Student: The target is the bacterial protein YukD, with this sequence: MEDSEKVIVNFVNENNGKRHELEIPLNITAKALVTALNKAYNLQIDEANENECYMACEQPIAFLKGNRVLEDFGVRNGSTIIFGRK

The starting binder is a nanobody, with this sequence: EVQLVESGGGLVQPGGSLRLSCAASGFSLGGDYPIGWVRRAPGKGEELVARFFPKGGITSYADSVKGRFTISADISKNTAYLQMNSLRVEDTAVYYCARIKFFDDRSVDDVLYWGQGTLVTVSS

Modelled complex:
């Protein structure tokens, strides 16, 4: 049995100003999401550096990092996940 | 060598469904590369309709197909799929499986490898 709940979120890369609508599972950890986006969008995040291996979230306001699953952060349809700030 | 072999195309009535398959060889779908489906209709350019990155289960769809098409993969069979439901005449195109970089534009400039394509015709 698997919990395959998925939601539609907006991924915003503030370094290039682009917005992407994505469908993501809620039963993955914040770290798993950050590392997947890092590779998929070639973001150049140093995944071993905990001070870099995160993304901001809006609706709800949170920092997505570490081993909690996305559902526990309250990520939901319409959440915005944000990479970048100079 | 990298190969992508599509199958499952054909003639279908509007409102119908088809499931396309893409057998990959020469690389693993579970690796660091997204897989996508690109279509080319007569008189139109290429459109990247669906992307899937297996490592995080991340999926992206073009607005033209959202809610109707579902991309998936079976990593153990190294095969990707496109389930196409509620088909419309405007979905008529040659559909290509593609190994891509997952960039923020919908351009096909990031396609690394293409399959041969499979024709989908939606017509009464």
């Amino acid at each position: 049995m698997e919990d395959s709940e998925k939601v539609i979120v907006n991924f915003v890369n503030e370094n290039n100003g682009k917005r992407h609508e994505l469908e993501i599972p809620l039963n993955i950890t914040a770290k798993a999401l950050v590392t997947a986006l890092n590779k998929a969008y070639n973001l150049q995040i140093d995944e071993a550096n905990e001070n870099e291996c995160y993304m901001a979230c809006e609706q709800p306001i949170a920092f997505l990092k570490g081993n909690r699953v996305l559902e526990d952060f309250g990520v939901r349809n319409g959440s915005t996940i944000i990479f970048g700030r100079k | 060598e990298v190969q992508l072999v599509e199958s499952g195309g054909g003639l279908v009535q509007p409102g119908g469904s088809l499931r396309l398959s893409c057998a990959a060889s020469g690389f693993s779908l579970g690796g660091d590369y997204p897989i996508g489906w690109v279509r080319r209709a007569p008189g139109k350019g290429e459109e990247l309709v669906a992307r899937f990155f297996p490592k995080g289960g991340i999926t992206s769809y073009a607005d033209s197909v959202k809610g109707r098409f579902t991309i998936s993969a079976d990593i153990s069979k190294n095969t990707a799929y496109l389930q196409m439901n509620s088909l419309r005449v405007e979905d008529t195109a040659v559909y290509y499986c593609a190994r891509i970089k997952f960039f923020d534009d919908r351009s096909v400039d990031d396609v690394l490898y293409w399959g041969q394509g499979t024709l989908v015709t939606v017509s009464s």

Where do they meet?

Tutor: The site combines a YukD helix, carrying A36, L37, K39 and A40, with a strand that includes E21 to I24. Numbering the nanobody sequentially, its F53 in CDR2 and F102 in CDR3 rest on the helix, while its I58 reaches both helix and strand. Binder T59 pairs with the backbone of target E23, and framework K66 forms a salt bridge with target E21. All structures and binding outcomes here are computed estimates, not measurements.

Student: What does D32W do?

Tutor: Binder D32, in CDR1, only grazes target K39. The calculation strongly disfavors tryptophan relative to the starting design and gives no reliable pose. The aspartate's negative charge may matter near that lysine, or the large ring may not fit.

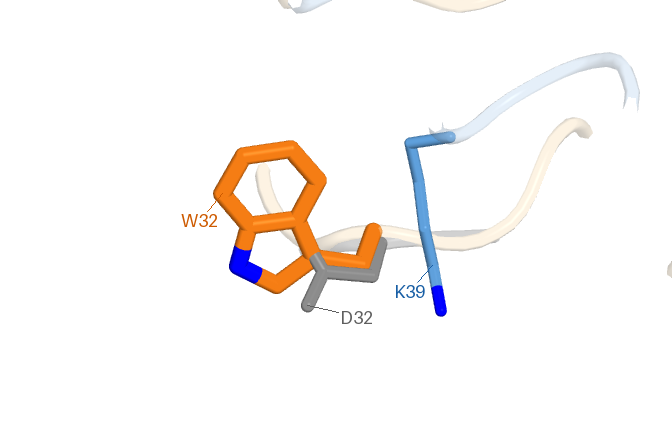
D32W overlaid on the earlier pose near target K39, with the old side chain gray, the new one orange and target residues blue. These views use one predicted model apiece and draw its polar contacts as dashes; the text counts only contacts that most of the models share.

Student: What about I58N with T59L?

Tutor: In CDR2, I58 sits against target L22, I24, A36 and L37, and T59 makes the backbone hydrogen bond to target E23. The pair is heavily disfavored, and the binder cannot be placed with confidence. A polar amide probably suits that hydrophobic patch poorly, though this variant cannot separate the two substitutions.

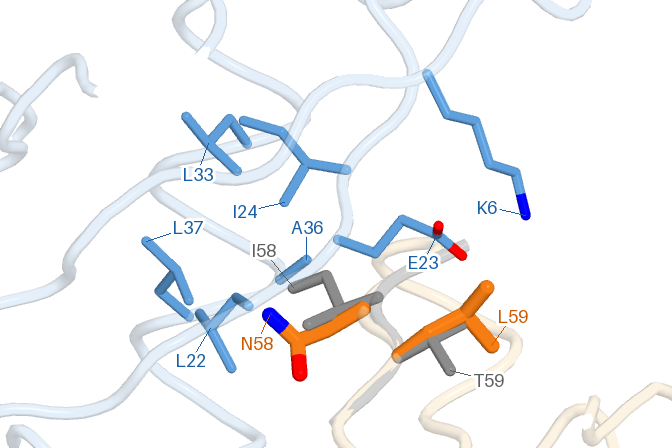
I58N and T59L on the earlier pose, with target L22, E23, I24, A36 and L37.

Student: How does D32F fare?

Tutor: It replaces the aspartate at the edge of target K39, and is also strongly disfavored. No dependable pose emerges. Phenylalanine is smaller than tryptophan but still bulky and neutral, so size and charge both remain possible explanations.

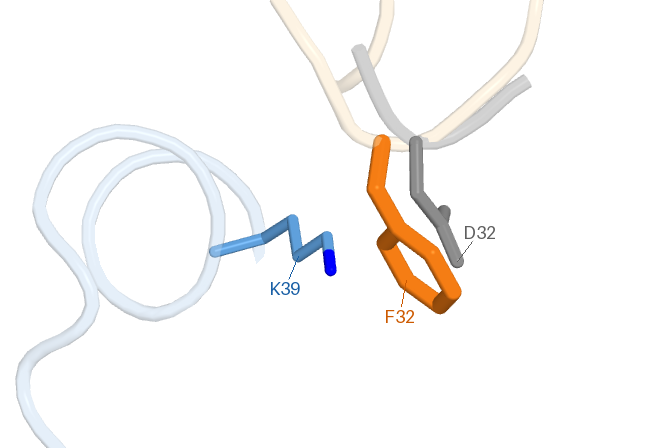
D32F on the earlier pose, beside target K39.

Student: And I58N alone?

Tutor: This removes the isoleucine lying against target L22, I24, A36 and L37, while keeping binder T59. The calculation again disfavors it by a wide margin, leaving the pose uncertain. So I58N is damaging without T59L, probably because an amide gives up water there and finds few hydrogen-bond partners in return.

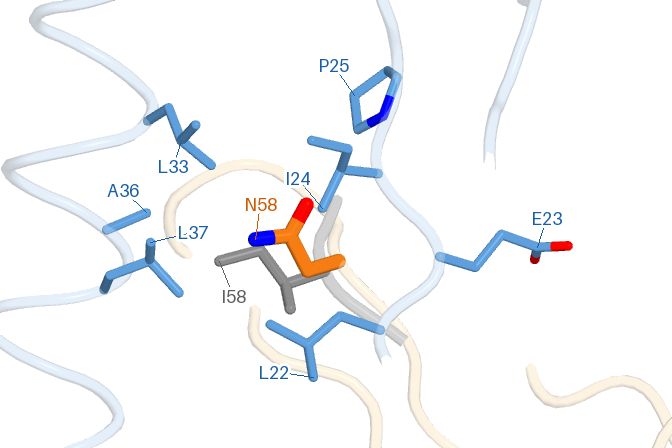
I58N on the earlier pose, among target L22, I24, L33, A36 and L37.

Student: What happens with D32T?

Tutor: The aspartate that brushes target K39 becomes a small, neutral, polar residue. This is strongly disfavored too, with no trustworthy pose. Bulk cannot explain all three substitutions here. Each removes the negative charge, which suggests that attraction to the lysine matters more than the light contact implies.

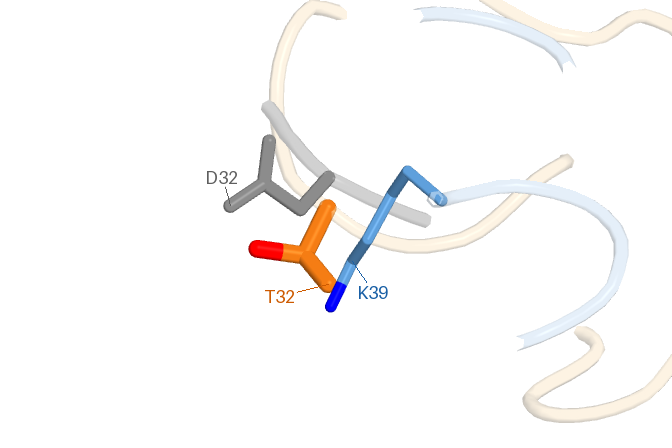
D32T on the earlier pose, next to target K39.

Student: What about D104M in CDR3?

Tutor: Binder D104 lightly touches target N16, K18, H20 and Y41. Methionine is heavily disfavored, and the complex has no well-defined arrangement. An acidic side chain may suit this mostly polar area, with its lysine and histidine, but such faint contacts cannot establish that.

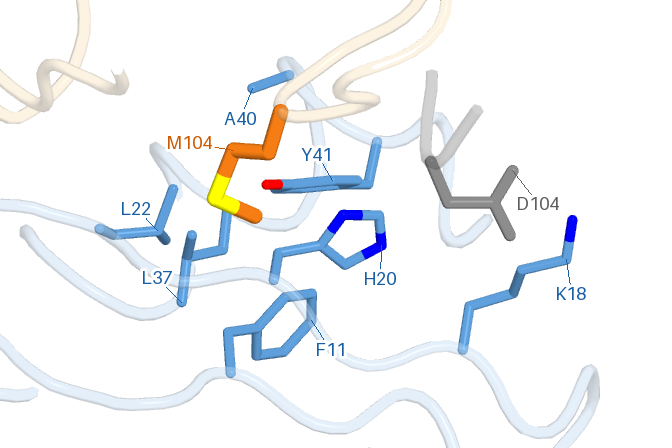
D104M on the earlier pose, with target K18, H20, L22 and Y41.

Student: Suppose G57W and F102A come together?

Tutor: G57, in CDR2, skims target K6, E23, I24 and P25, while binder F102 leans on target A40. The calculation strongly disfavors the combination and cannot settle on a pose. Tryptophan could crowd the strand or strain the loop, and alanine removes a ring from the helix surface. Either or both could be responsible.

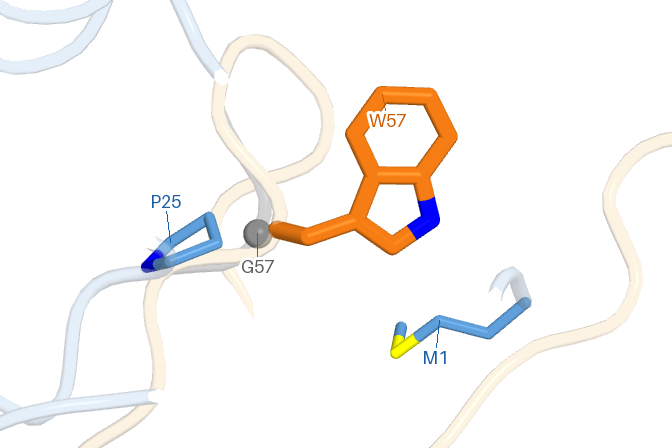
G57W with target M1 and P25.

Student: And F53H with D104S?

Tutor: Binder F53 covers target A36, K39 and A40, and binder D104 lies loosely by target N16, K18, H20 and Y41. This variant is also greatly disfavored, without a reliable pose. Histidine may be too polar for a surface of alanine methyl groups, and serine removes a charge, but their effects are not separated.

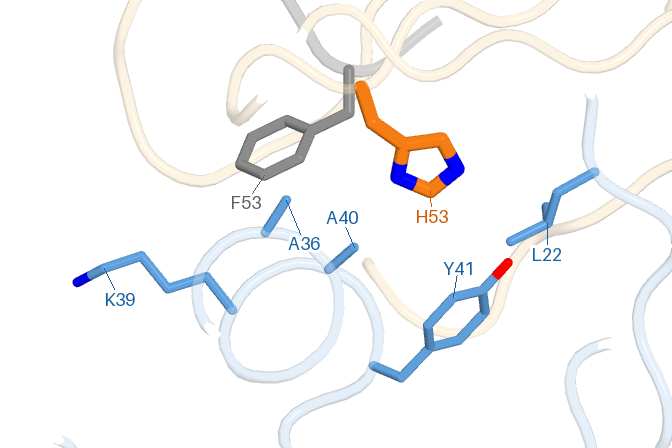
F53H with target L22, A36, K39, A40 and Y41.

Student: How about G57S with I58V?

Tutor: Binder G57 has only glancing contact with target K6 and E23 to P25, while binder I58 fills the hydrophobic patch between strand and helix. The pair is strongly disfavored, and its placement is uncertain. Valine may leave a gap, or serine may restrict a backbone shape that glycine allows. Even small changes can be costly in this stretch.

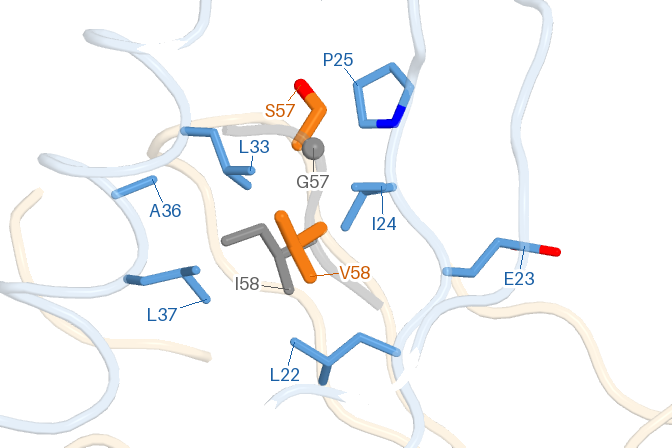
G57S and I58V on the earlier pose, with target L22, E23, I24, P25 and L37.

Student: What do I58F and D104W do?

Tutor: They replace the isoleucine on target L22, I24, A36 and L37, and the aspartate near target K18, H20 and Y41. The calculation disfavors them heavily, offering no convincing pose. The rings may be too large, or the lost charge may matter. The starting sequence remains the best design so far.

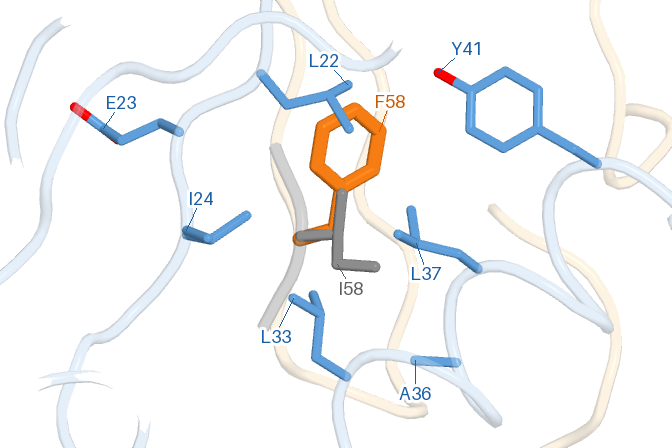
I58F on the earlier pose, among target L22, I24, L33, L37 and Y41.

Student: What about F103M?

Tutor: F103, in CDR3, makes only faint contact with target A40 and Y41. Methionine is favored, and this becomes the best design so far. M103 packs against both residues and forms a backbone-to-backbone hydrogen bond with target A40. Binder D104 now rests on target Y41, although binder K66 loses its packing against target E21. A flexible side chain plausibly lets the loop settle closer to the end of the helix than a rigid ring does.

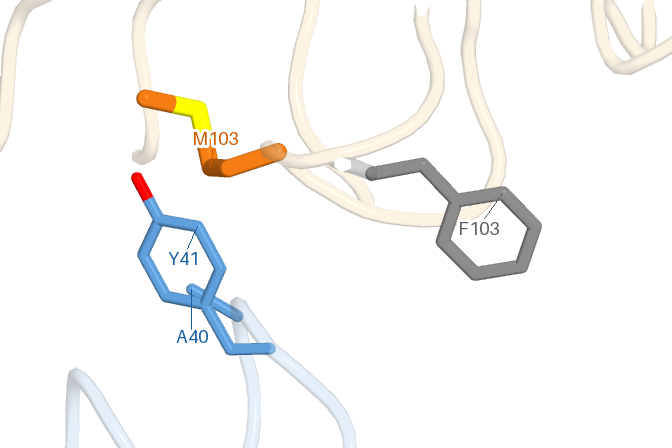
F103M with target A40 and Y41, the old binder overlaid on the new pose.

Student: Keeping M103, what does G56Y do?

Tutor: G56, in CDR2, just brushes target P25, I28 and A36. The calculation favors tyrosine, so it is carried forward. Y56 lies along target T35, A36 and K39 and hydrogen-bonds to that lysine. New hydrogen bonds also join the binder's G57 backbone to target K6, and binder S60 to the target's E21 backbone. In exchange, binder F53 loses its packing on target A36, and binder I58 on target L37. The ring probably helps by covering helix surface that glycine leaves bare.

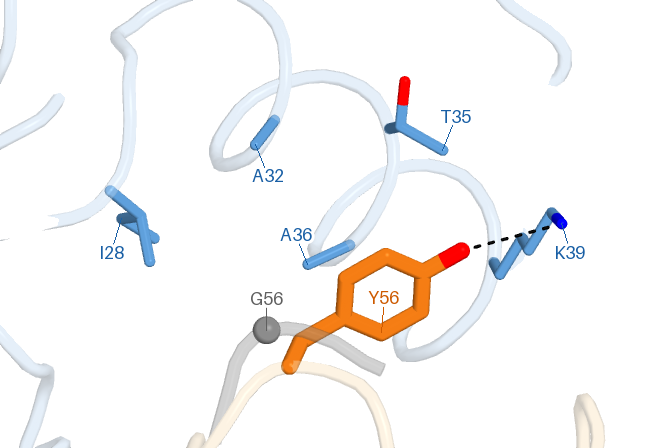
G56Y with target I28, A32, T35, A36 and K39.

Student: From there, what about Y56N with I58L?

Tutor: Binder Y56 has those contacts with target T35, A36 and K39, and binder I58 now rests on target L22 and I24. The variant is strongly disfavored against the best design so far, with no dependable pose. Asparagine offers less surface than tyrosine, and leucine branches differently from isoleucine. Either could spoil the fit.

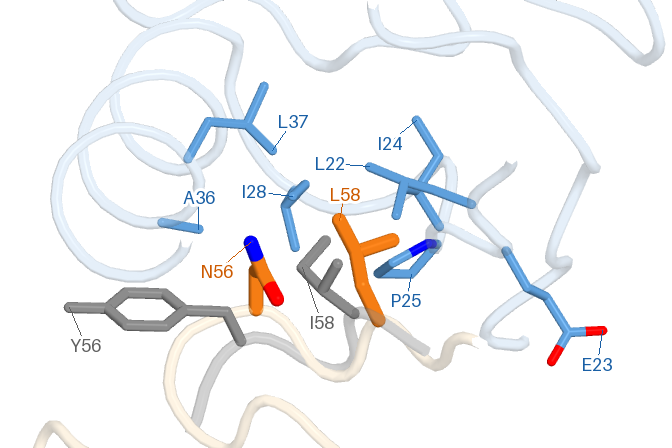
Y56N and I58L on the earlier pose, with target L22, I24, I28, A36 and L37.

Student: And P34I with T59S?

Tutor: P34, in CDR1, has no consistent contact with the target, and binder T59 holds target E23 backbone to backbone. The pair is favored, and both join the best design so far. I34 reaches target A40, while S59 keeps the backbone bond and adds a further hydrogen bond to target E23. Binder F53 regains target A36 and binder Y56 reaches target A32, though binder S60 loses its bond to target E21. The gain could come from added hydrophobic contact, the serine's hydrogen bond, or both.

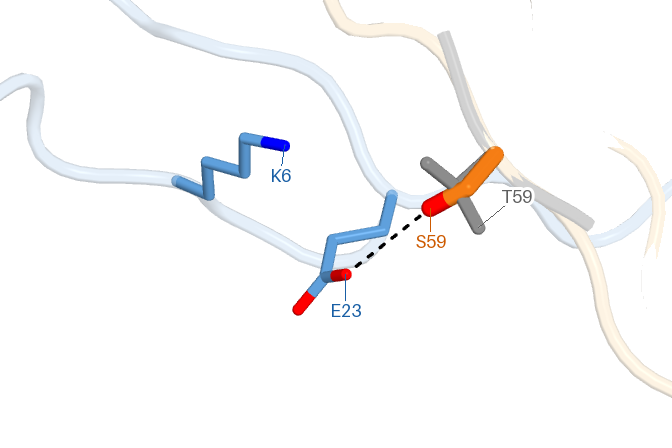
T59S with target K6 and E23.

Student: What happens with D32N and S59T?

Tutor: In this design, binder D32 packs against target K39 and forms a salt bridge with it, and binder S59 has its bonds to target E23. The calculation is about neutral on this variant, so D32 and S59 stay. N32 only grazes the lysine, and T59 keeps just the backbone bond. Meanwhile, binder S60 regains its bond to target E21, and binder K55 no longer sits close to the like-charged target K39. These changes may offset each other. Charge at position 32 is evidently not essential in this setting. Asparagine may preserve an aspartate-like shape that tryptophan, phenylalanine and threonine lack, although those substitutions belong to a different background.

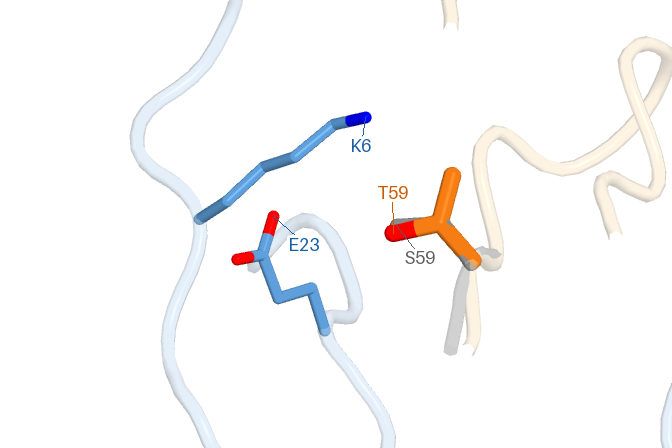
S59T with target K6 and E23.

Student: How does Y56L fare?

Tutor: In the best design so far, Y56 rests on target A32 and A36. Leucine is strongly disfavored. It still touches both alanines and adds target I28, and binder S60 bonds to the target's E21 backbone, but binder F53 loses its packing on target K39 and A40. The tyrosine may help hold CDR2 so that F53 meets the helix. A substitution can keep its own contacts while costing a neighbor's.

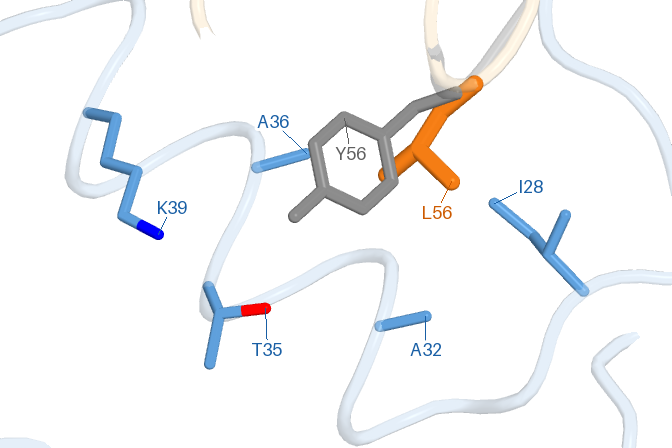
Y56L with target I28, A32, T35, A36 and K39.

Student: What about Y56R with G57K?

Tutor: Binder Y56 covers target A32 and A36, and the binder's G57 backbone hydrogen-bonds to target K6. The calculation heavily disfavors the pair and yields no reliable pose. Added positive charge near target K6 and K39 may be repelled, though losing the ring or the glycine could also explain it.

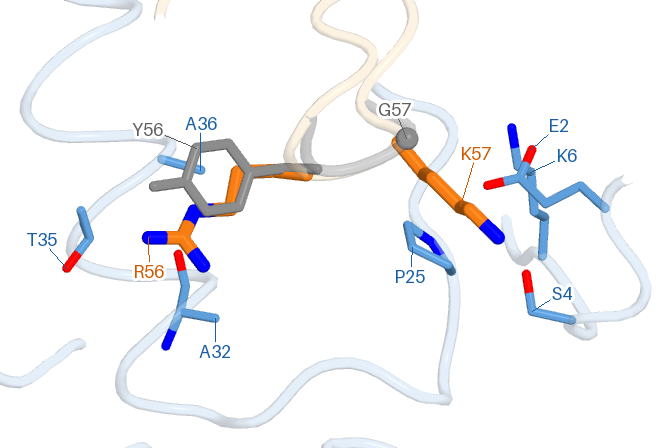
Y56R and G57K on the earlier pose, with target E2, K6, P25, A32 and A36.

Student: Which design is best overall?

Tutor: The one carrying P34I, G56Y, T59S and F103M, which the calculation favors over the start by a large margin. Its modelled interface is confident, and its sequence is: EVQLVESGGGLVQPGGSLRLSCAASGFSLGGDYIIGWVRRAPGKGEELVARFFPKYGISSYADSVKGRFTISADISKNTAYLQMNSLRVEDTAVYYCARIKFMDDRSVDDVLYWGQGTLVTVSS

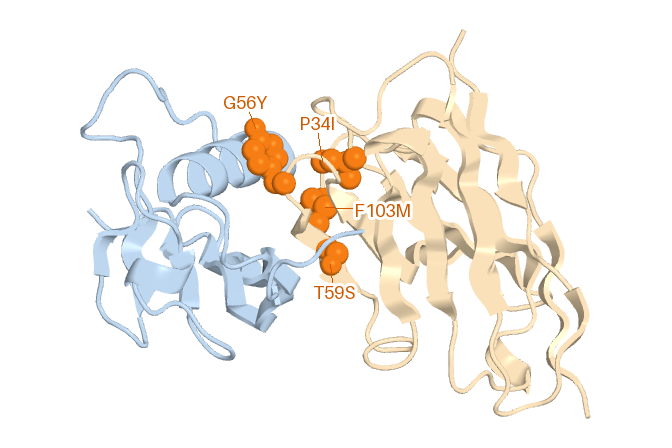
The whole final complex, with YukD pale blue, the binder pale orange and side chains that differ from the start as orange spheres.

Student: So what does this target want from a binder?

Tutor: The predictions favor hydrophobic cover for the target helix: aromatic F53 and Y56 over its alanine-rich face, I34 and F102 against target A40, and a flexible M103 whose backbone bonds to that same residue. Along the target strand, they favor glycine at binder position 57, isoleucine at 58 against target L22 and I24, and a small hydroxyl residue at 59 pairing with target E23. I34 and S59 are supported as a pair, while the evidence for F53, G57 and F102 comes from contacts and combined substitutions.

Around that core, the favored design keeps binder D32 by target K39, binder K66 by target E21, and binder D104 against target H20 and Y41. Asparagine at 32 appears tolerated alongside S59T.

The predictions argue against asparagine at binder position 58, leucine at 56, methionine at 104, and aromatic residues or threonine at 32. Every variant that alters G57 or I58 is strongly disfavored, so the calculation favors leaving that part of CDR2 intact.